User: The target is a cadherin domain of human protocadherin-15: RPLTYQAAIPELRTPEELNPIIVTPPIQAIDQDRNIQPPSDRPGILYSILVGTPEDYPRFFHMHPRTAELSLLEPVNRDFHQKFDLVIKAEQDNGHPLPAFAGLHIEILDENNQSPYF

The starting nanobody, numbered sequentially along its chain, is: QVQLQESGGGLVQPGGSLRLSCAASGFTIDDAIISWVRQAPGEGREWVSTIDASAGATYYADSVEGRFTIARDNVKNTLYLLMDSLKSDDTAVYYCARQSDPLILGDYGYWGQGTQVTVSS

This is the structural model for those sequences.
């Protein structure tokens, strides 16, 4: 079975309380241009959230294009959003990008679930 | 063993259509993220289209969006690229490729041998 990146955040928390969101395992990309050998010659990797469900995910999440750091933009209410399933894209910015894709699942935890867990 | 075998390429006039096939073996095609990639003579590889695993969402390069359709047949374990409104710029060898590990972005470890598409000028 394919694996997906995972994050879990409690509902109703502000960005200041949660950012950055911890993704497990840490998002990583391998430079697949096998012609780039020294690290100083390696092209940059650009990360983005390509698509997701539910489609209003852009209200809540932002991914830093260079670091892949996932940020919450506003609190999530679990009455309306229990989970998000996003597709992450990584590509080289060298004029002939060969993109790669991965899934990211974000679970929204019930606020009551936070007390015994934390 | 994971294997990918392309077919269906050929010579076509501008404005014409082709359907490429990529027969997969050694894995179930809806368990993987699979892409079409093309390479014209003397040029680098250019990503064309991708179909996501399980959910089957599809993504296209700007240069082909609206003209090409990626699809899969899980019964035949085969990926397709339906190409319409072909242009001379579409001339290339077309490969199907699979990411080796869904959690290591950019690791395309499995490639087919390619099928030639030639759009006559």
């Amino acid at each position: 079975r394919p694996l997906t990146y995972q994050a879990a955040i409690p509902e109703l928390r502000t960005p200041e309380e949660l950012n950055p969101i911890i993704v497990t395992p840490p998002i990583q990309a391998i430079d697949q241009d096998r012609n780039i050998q020294p690290p100083s010659d390696r092209p940059g990797i650009l990360y983005s959230i390509l698509v997701g469900t539910p489609e209003d995910y852009p209200r809540f999440f932002h991914m830093h294009p260079r670091t892949a750091e996932l940020s919450l933009l506003e609190p999530v209410n679990r009455d309306f959003h229990q989970k998000f399933d996003l597709v992450i894209k990584a590509e080289q910015d060298n004029g002939h990008p060969l993109p790669a894709f991965a899934g990211l699942h974000i679970e929204i935890l019930d606020e009551n679930n936070q007390s015994p867990y934390f | 063993q994971v294997q990918l075998q392309e077919s269906g390429g050929g010579l076509v006039q501008p404005g014409g259509s082709l359907r490429l096939s990529c027969a997969a073996s050694g894995f179930t095609i809806d368990d993987a993220i699979i892409s079409w990639v093309r390479q014209a003579p003397g040029e680098g590889r250019e990503w064309v289209s991708t179909i996501d695993a399980s959910a089957g969402a599809t993504y296209y390069a700007d240069s082909v969006e609206g003209r090409f359709t990626i699809a899969r047949d899980n019964v035949k374990n085969t990926l397709y690229l339906l190409m319409d409104s072909l242009k001379s710029d579409d001339t290339a060898v077309y490969y199907c490729a699979r990411q080796s590990d869904p959690l290591i972005l950019g690791d395309y470890g499995y490639w087919g041998q390619g099928t030639q598409v030639t759009v006559s000028s």

Expert: Every structure and binding outcome here comes from prediction, not measurement.

User: My colleague thinks p.Tyr59Leu, in the binder's CDR2, weakens binding. Is that so?

Expert: No, predicted binding is far stronger, and this variant becomes the parent, the design that further replacements build on. Leu59 keeps the tyrosine's contacts with target Leu50, Val51 and Phe101 but gives up Val87. The binder also repositions: its Leu103 leaves target Leu3 and Thr4 for Ala29 and Phe101, and trades a hydrogen bond with Tyr5 for one with Ile30. The gain may owe much to this rearrangement.

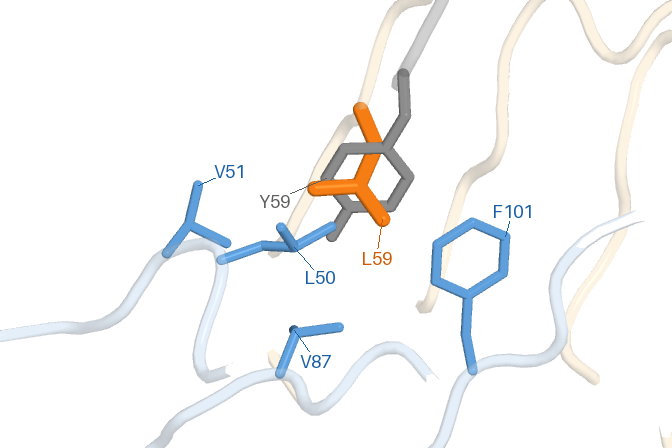
The p.Tyr59Leu replacement, old side chain gray and new orange, with target Leu50, Val51, Val87 and Phe101 in blue. Each close-up shows one of several predicted models, with close polar atoms joined by dashes; the text follows the consensus of the predictions, so the two can differ.

User: Is p.Ala57Leu, also in CDR2, an improvement on the parent?

Expert: No, it is a predicted step backward. Leucine rests against target Val51 and Val87, which alanine only grazes, while contacts with target Pro2 and Leu3 are reshuffled. These changes do not clearly explain the loss.

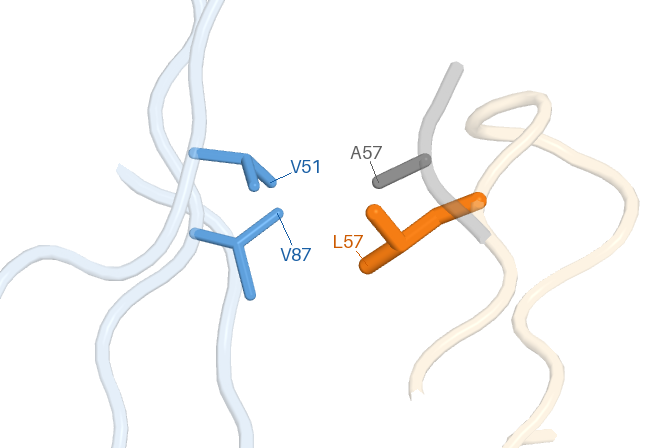
The p.Ala57Leu replacement beside target Val51 and Val87.

User: Summarise the effect of combining p.Ala32Thr in CDR1, p.Leu59Ile in CDR2 and p.Ile104Met in CDR3.

Expert: Computed binding is essentially unaltered, so the parent stays. Thr32 loses a faint contact with target Leu3, Ile59 lets go of target Val51, and Met104 reaches target Ile30 as well as Gln32. Small gains and losses may cancel.

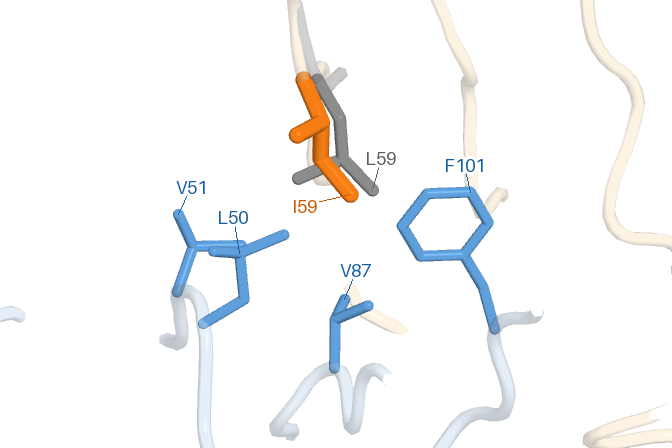
The p.Leu59Ile replacement with target Leu50, Val51, Val87 and Phe101.

User: Would p.Ile33Leu in CDR1, with p.Leu103Met and p.Asp107Ser in CDR3, be expected to raise or lower binding?

Expert: Lower it, the prediction says. Leu33 still meets target Phe101, but Met103 exchanges target Ala100 and Phe101 for Tyr47, and Ser107 loses a marginal contact with target Gln32. No single replacement can be blamed.

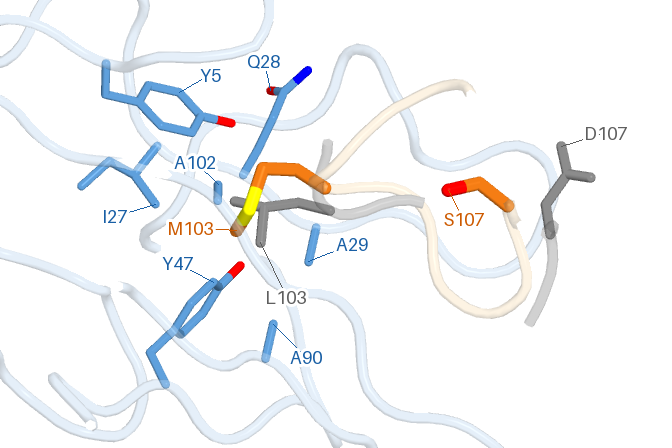
The p.Leu103Met and p.Asp107Ser replacements with target Tyr5, Ala29, Tyr47 and Ala102.

User: Is p.Gln99Trp, in CDR3, worth pursuing?

Expert: No, it is predicted to bind far worse. Glutamine touches target Ala100 and hydrogen-bonds to the backbone of Phe101. Tryptophan lies against both but lacks that bond, suggesting that bulk cannot substitute for a well-placed amide.

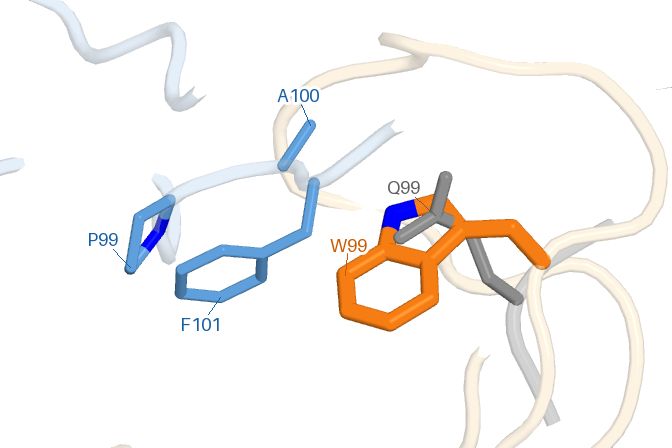
The p.Gln99Trp replacement with target Pro99, Ala100 and Phe101.

User: True or false: p.Gln99Val changes binding very little.

Expert: False; modelled binding deteriorates. Valine only brushes target Pro2 and Phe101, and its side chain cannot hydrogen-bond. With both large and small hydrophobic residues falling short, the missing bond is the likely cause.

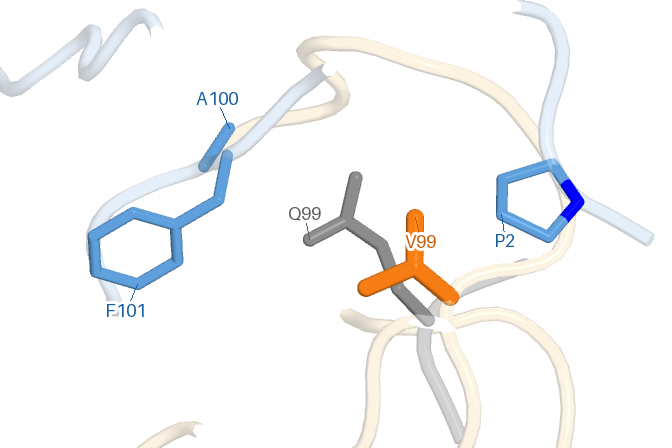
The p.Gln99Val replacement with target Pro2, Ala100 and Phe101.

User: My colleague expects p.Asp52Phe, in CDR2, to bind more poorly than the parent. Do you agree?

Expert: No, it is predicted to bind more strongly and becomes the parent. Aspartate scarcely reaches target Ala102 and Gly103, whereas phenylalanine settles against both, plus Leu3 and Val87. This largely nonpolar patch probably suits a ring better than a charge.

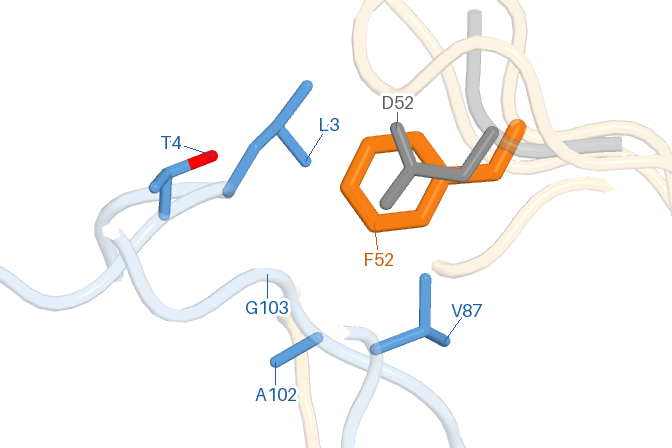
The p.Asp52Phe replacement with target Leu3, Val87, Ala102 and Gly103.

User: On this parent, is p.Gln99Val an improvement?

Expert: No, it is a large step backward in predicted binding. The hydrogen bond to target Phe101 disappears again, and valine finds no lasting partner. Binder Ile33 also loses touch with that phenylalanine.

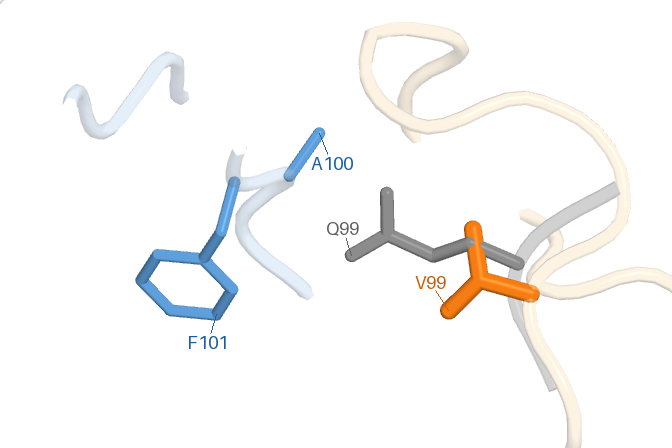
The p.Gln99Val replacement with target Ala100 and Phe101.

User: Summarise the binding consequence of p.Ala55Phe in CDR2.

Expert: Predicted binding is enhanced, and the replacement is carried forward. Alanine just skims target Val87; phenylalanine spreads across Thr4, Asp85, Leu86, Val87, Gly103 and Leu104. It probably helps by covering strand surface beyond a methyl group's reach.

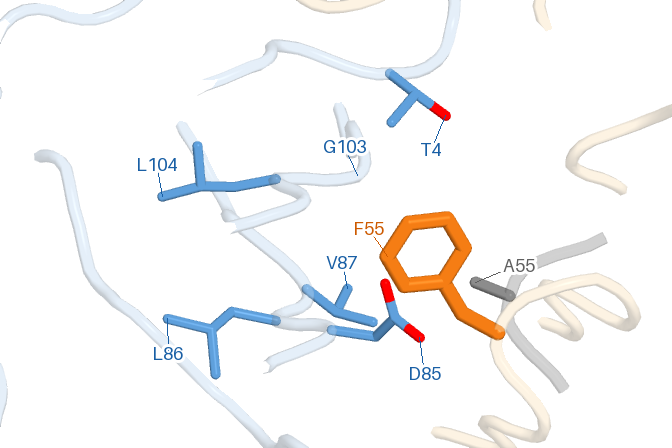
The p.Ala55Phe replacement with target Thr4, Asp85, Leu86, Val87, Gly103 and Leu104.

User: Would p.Leu59Phe, together with p.Leu103Gly and p.Leu105Phe in CDR3, raise or lower binding?

Expert: It is expected to raise it, and this variant becomes the parent. The binder sits differently, with Phe59 adding target Val87. Binder Gly103 gives up leucine's side-chain contacts and its backbone bond to target Ile30, pairing instead with the backbone of the target's own Gly103.

Binder Phe105 also leaves target Ile30, hydrogen-bonds through its backbone to Tyr5, and nestles among target residues including Ile27, Tyr47, Ile88 and Ala102. That hydrophobic pocket plausibly suits an aromatic ring, but the credit belongs to the replacements jointly.

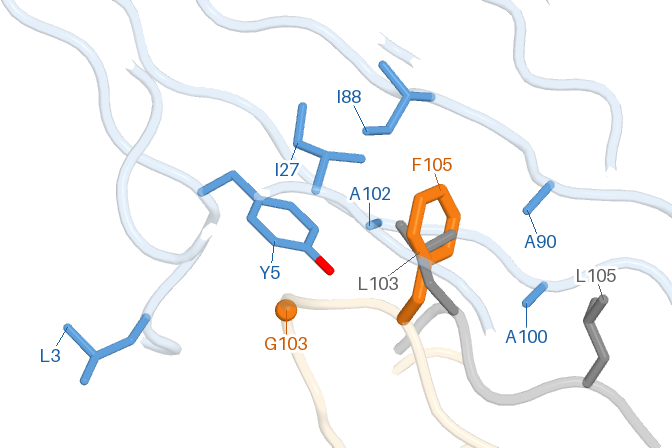
The p.Leu105Phe and p.Leu103Gly replacements, with the old binder superimposed on the new pose, near target Tyr5, Ile27, Ile88 and Ala102.

User: Is p.Asp101Lys, in CDR3, worth pursuing?

Expert: Not for binding, which is predicted to stay about level, so the parent stands. Aspartate hardly meets target Leu3 and lysine makes no stable contact, which may be why reversing the charge matters little.

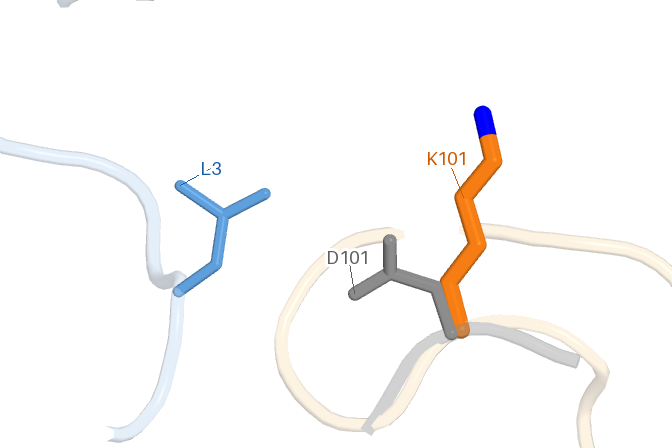
The p.Asp101Lys replacement near target Leu3.

User: True or false: p.Thr50Val, in CDR2, changes binding very little.

Expert: True, as modelled, and the parent is retained. Both similarly shaped side chains touch target Phe101, so threonine's hydroxyl seems dispensable. Binder Phe59 loses contact with that residue at no evident cost.

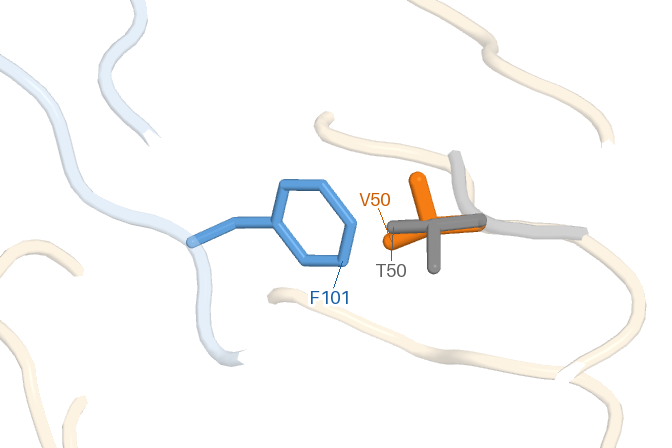
The p.Thr50Val replacement beside target Phe101.

User: My colleague suspects that p.Ile104Val, in CDR3, weakens binding. Does it?

Expert: No, predicted binding is comparable, and the parent keeps Ile104. Either residue lies against target Thr4 and Tyr5, so the extra carbon appears to add little.

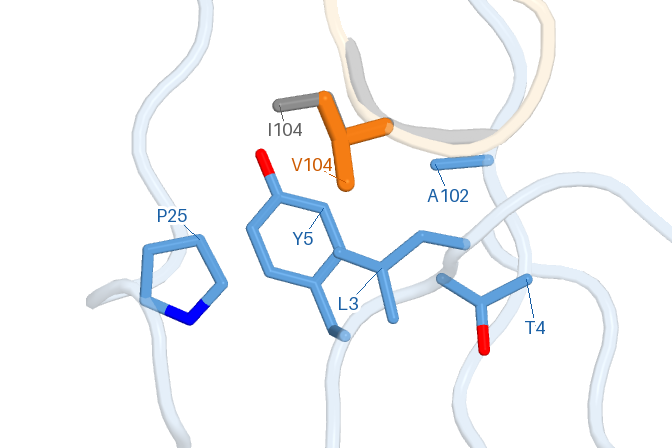
The p.Ile104Val replacement with target Leu3, Thr4 and Tyr5.

User: Does combining p.Phe55Ala, p.Phe59Tyr and p.Phe105Leu improve on the parent?

Expert: No, computed binding falls sharply. The binder changes position, and its residues 55 and 59 disengage. Leu105 returns to bonding with target Ile30 and loses much of the pocket, while binder Gly103 loses its backbone pairing. The individual effects cannot be separated.

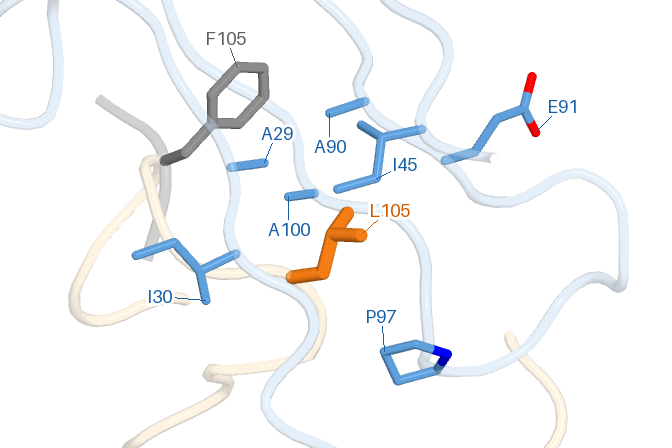
The p.Phe105Leu replacement, with the old binder superimposed on the new pose, near target Ala29, Ile30, Ile45, Ala90 and Ala100.

User: Summarise what p.Gly103Ile does to binding.

Expert: Predicted binding is reduced. The backbone bond to target Gly103 is lost, and isoleucine only grazes target Leu3, Thr4 and Tyr5. Although leucine fits here in earlier poses, this pose may need glycine's small size or flexibility.

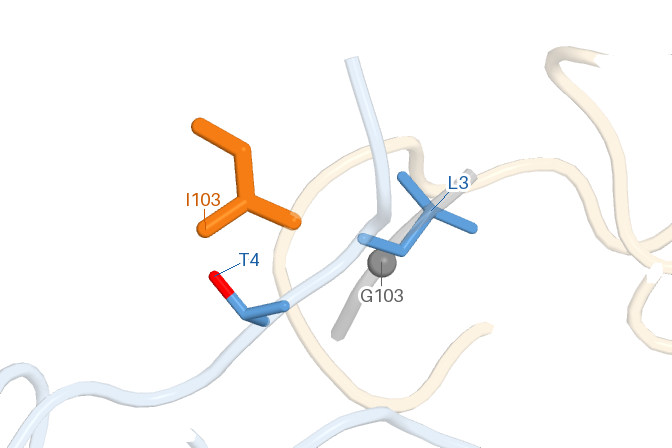
The p.Gly103Ile replacement with target Leu3 and Thr4.

User: Would p.Phe55Glu raise or lower binding?

Expert: It is expected to lower it greatly. Glutamate holds none of the ring's contacts, and binder Gly103 and Phe105 lose their hydrogen bonds to the target. A carboxylate probably fares poorly on a mostly nonpolar patch that includes the target's negatively charged Asp85.

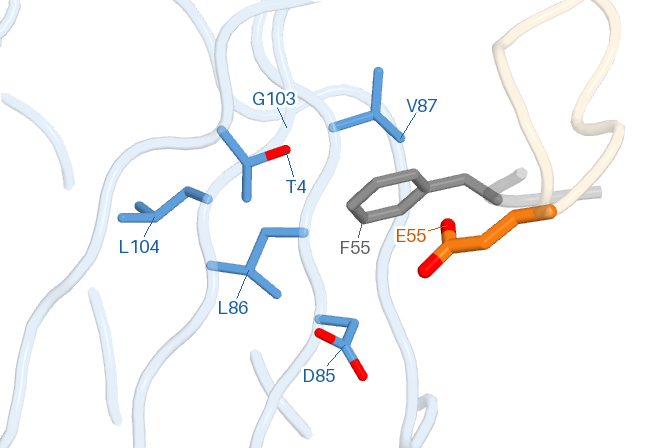
The p.Phe55Glu replacement with target Thr4, Asp85, Leu86 and Val87.

User: Is p.Ile33Trp, in CDR1, worth pursuing?

Expert: No, it is predicted to bind worse. Tryptophan keeps target Phe101 and adds Val87 and Ala102, but binder Phe52 loses target Val87, Ala102 and Gly103. The two aromatic side chains seem to compete for space.

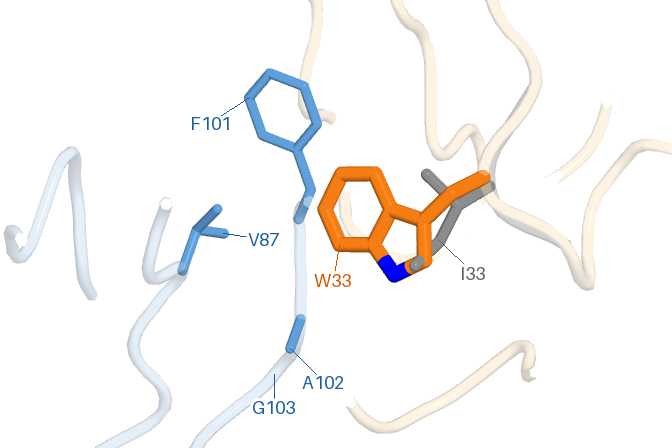
The p.Ile33Trp replacement with target Val87, Phe101, Ala102 and Gly103.

User: Which design comes out best overall?

Expert: The one carrying p.Asp52Phe, p.Ala55Phe, p.Tyr59Phe, p.Leu103Gly and p.Leu105Phe relative to the start. Its predicted binding is far better, and its interface is confidently modelled.

Its sequence is: QVQLQESGGGLVQPGGSLRLSCAASGFTIDDAIISWVRQAPGEGREWVSTIFASFGATFYADSVEGRFTIARDNVKNTLYLLMDSLKSDDTAVYYCARQSDPGIFGDYGYWGQGTQVTVSS

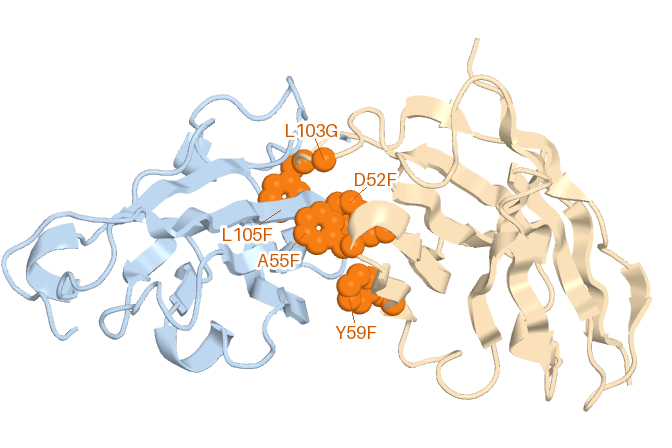
The whole final complex, target pale blue and binder pale orange, with side chains that differ from the start as orange spheres.

User: What does this target want from a binder?

Expert: The predictions favor aromatic coverage of its nonpolar strands. Binder Phe52 and Phe55 each help around target Val87 and Gly103. Three more binder residues are favored as a set: Phe59 beside target Leu50 and Val51, Gly103 for backbone pairing, and Phe105 in the pocket by target Tyr5 and Ile88.

They also favor keeping binder Gln99, whose amide bonds to the backbone of target Phe101, with modest side chains at binder positions 33 and 50 against that same residue. Binder Val37, Trp47, Tyr108 and Trp111 cover the target's Leu98–Pro99 loop, though no variant tests them.

The predictions argue against hydrophobic replacements at binder position 99, negative charge at 52 or 55, leucine at 57, tryptophan at 33 and isoleucine at 103. Added bulk seems most useful where it covers free surface without displacing a neighbour or costing a hydrogen bond.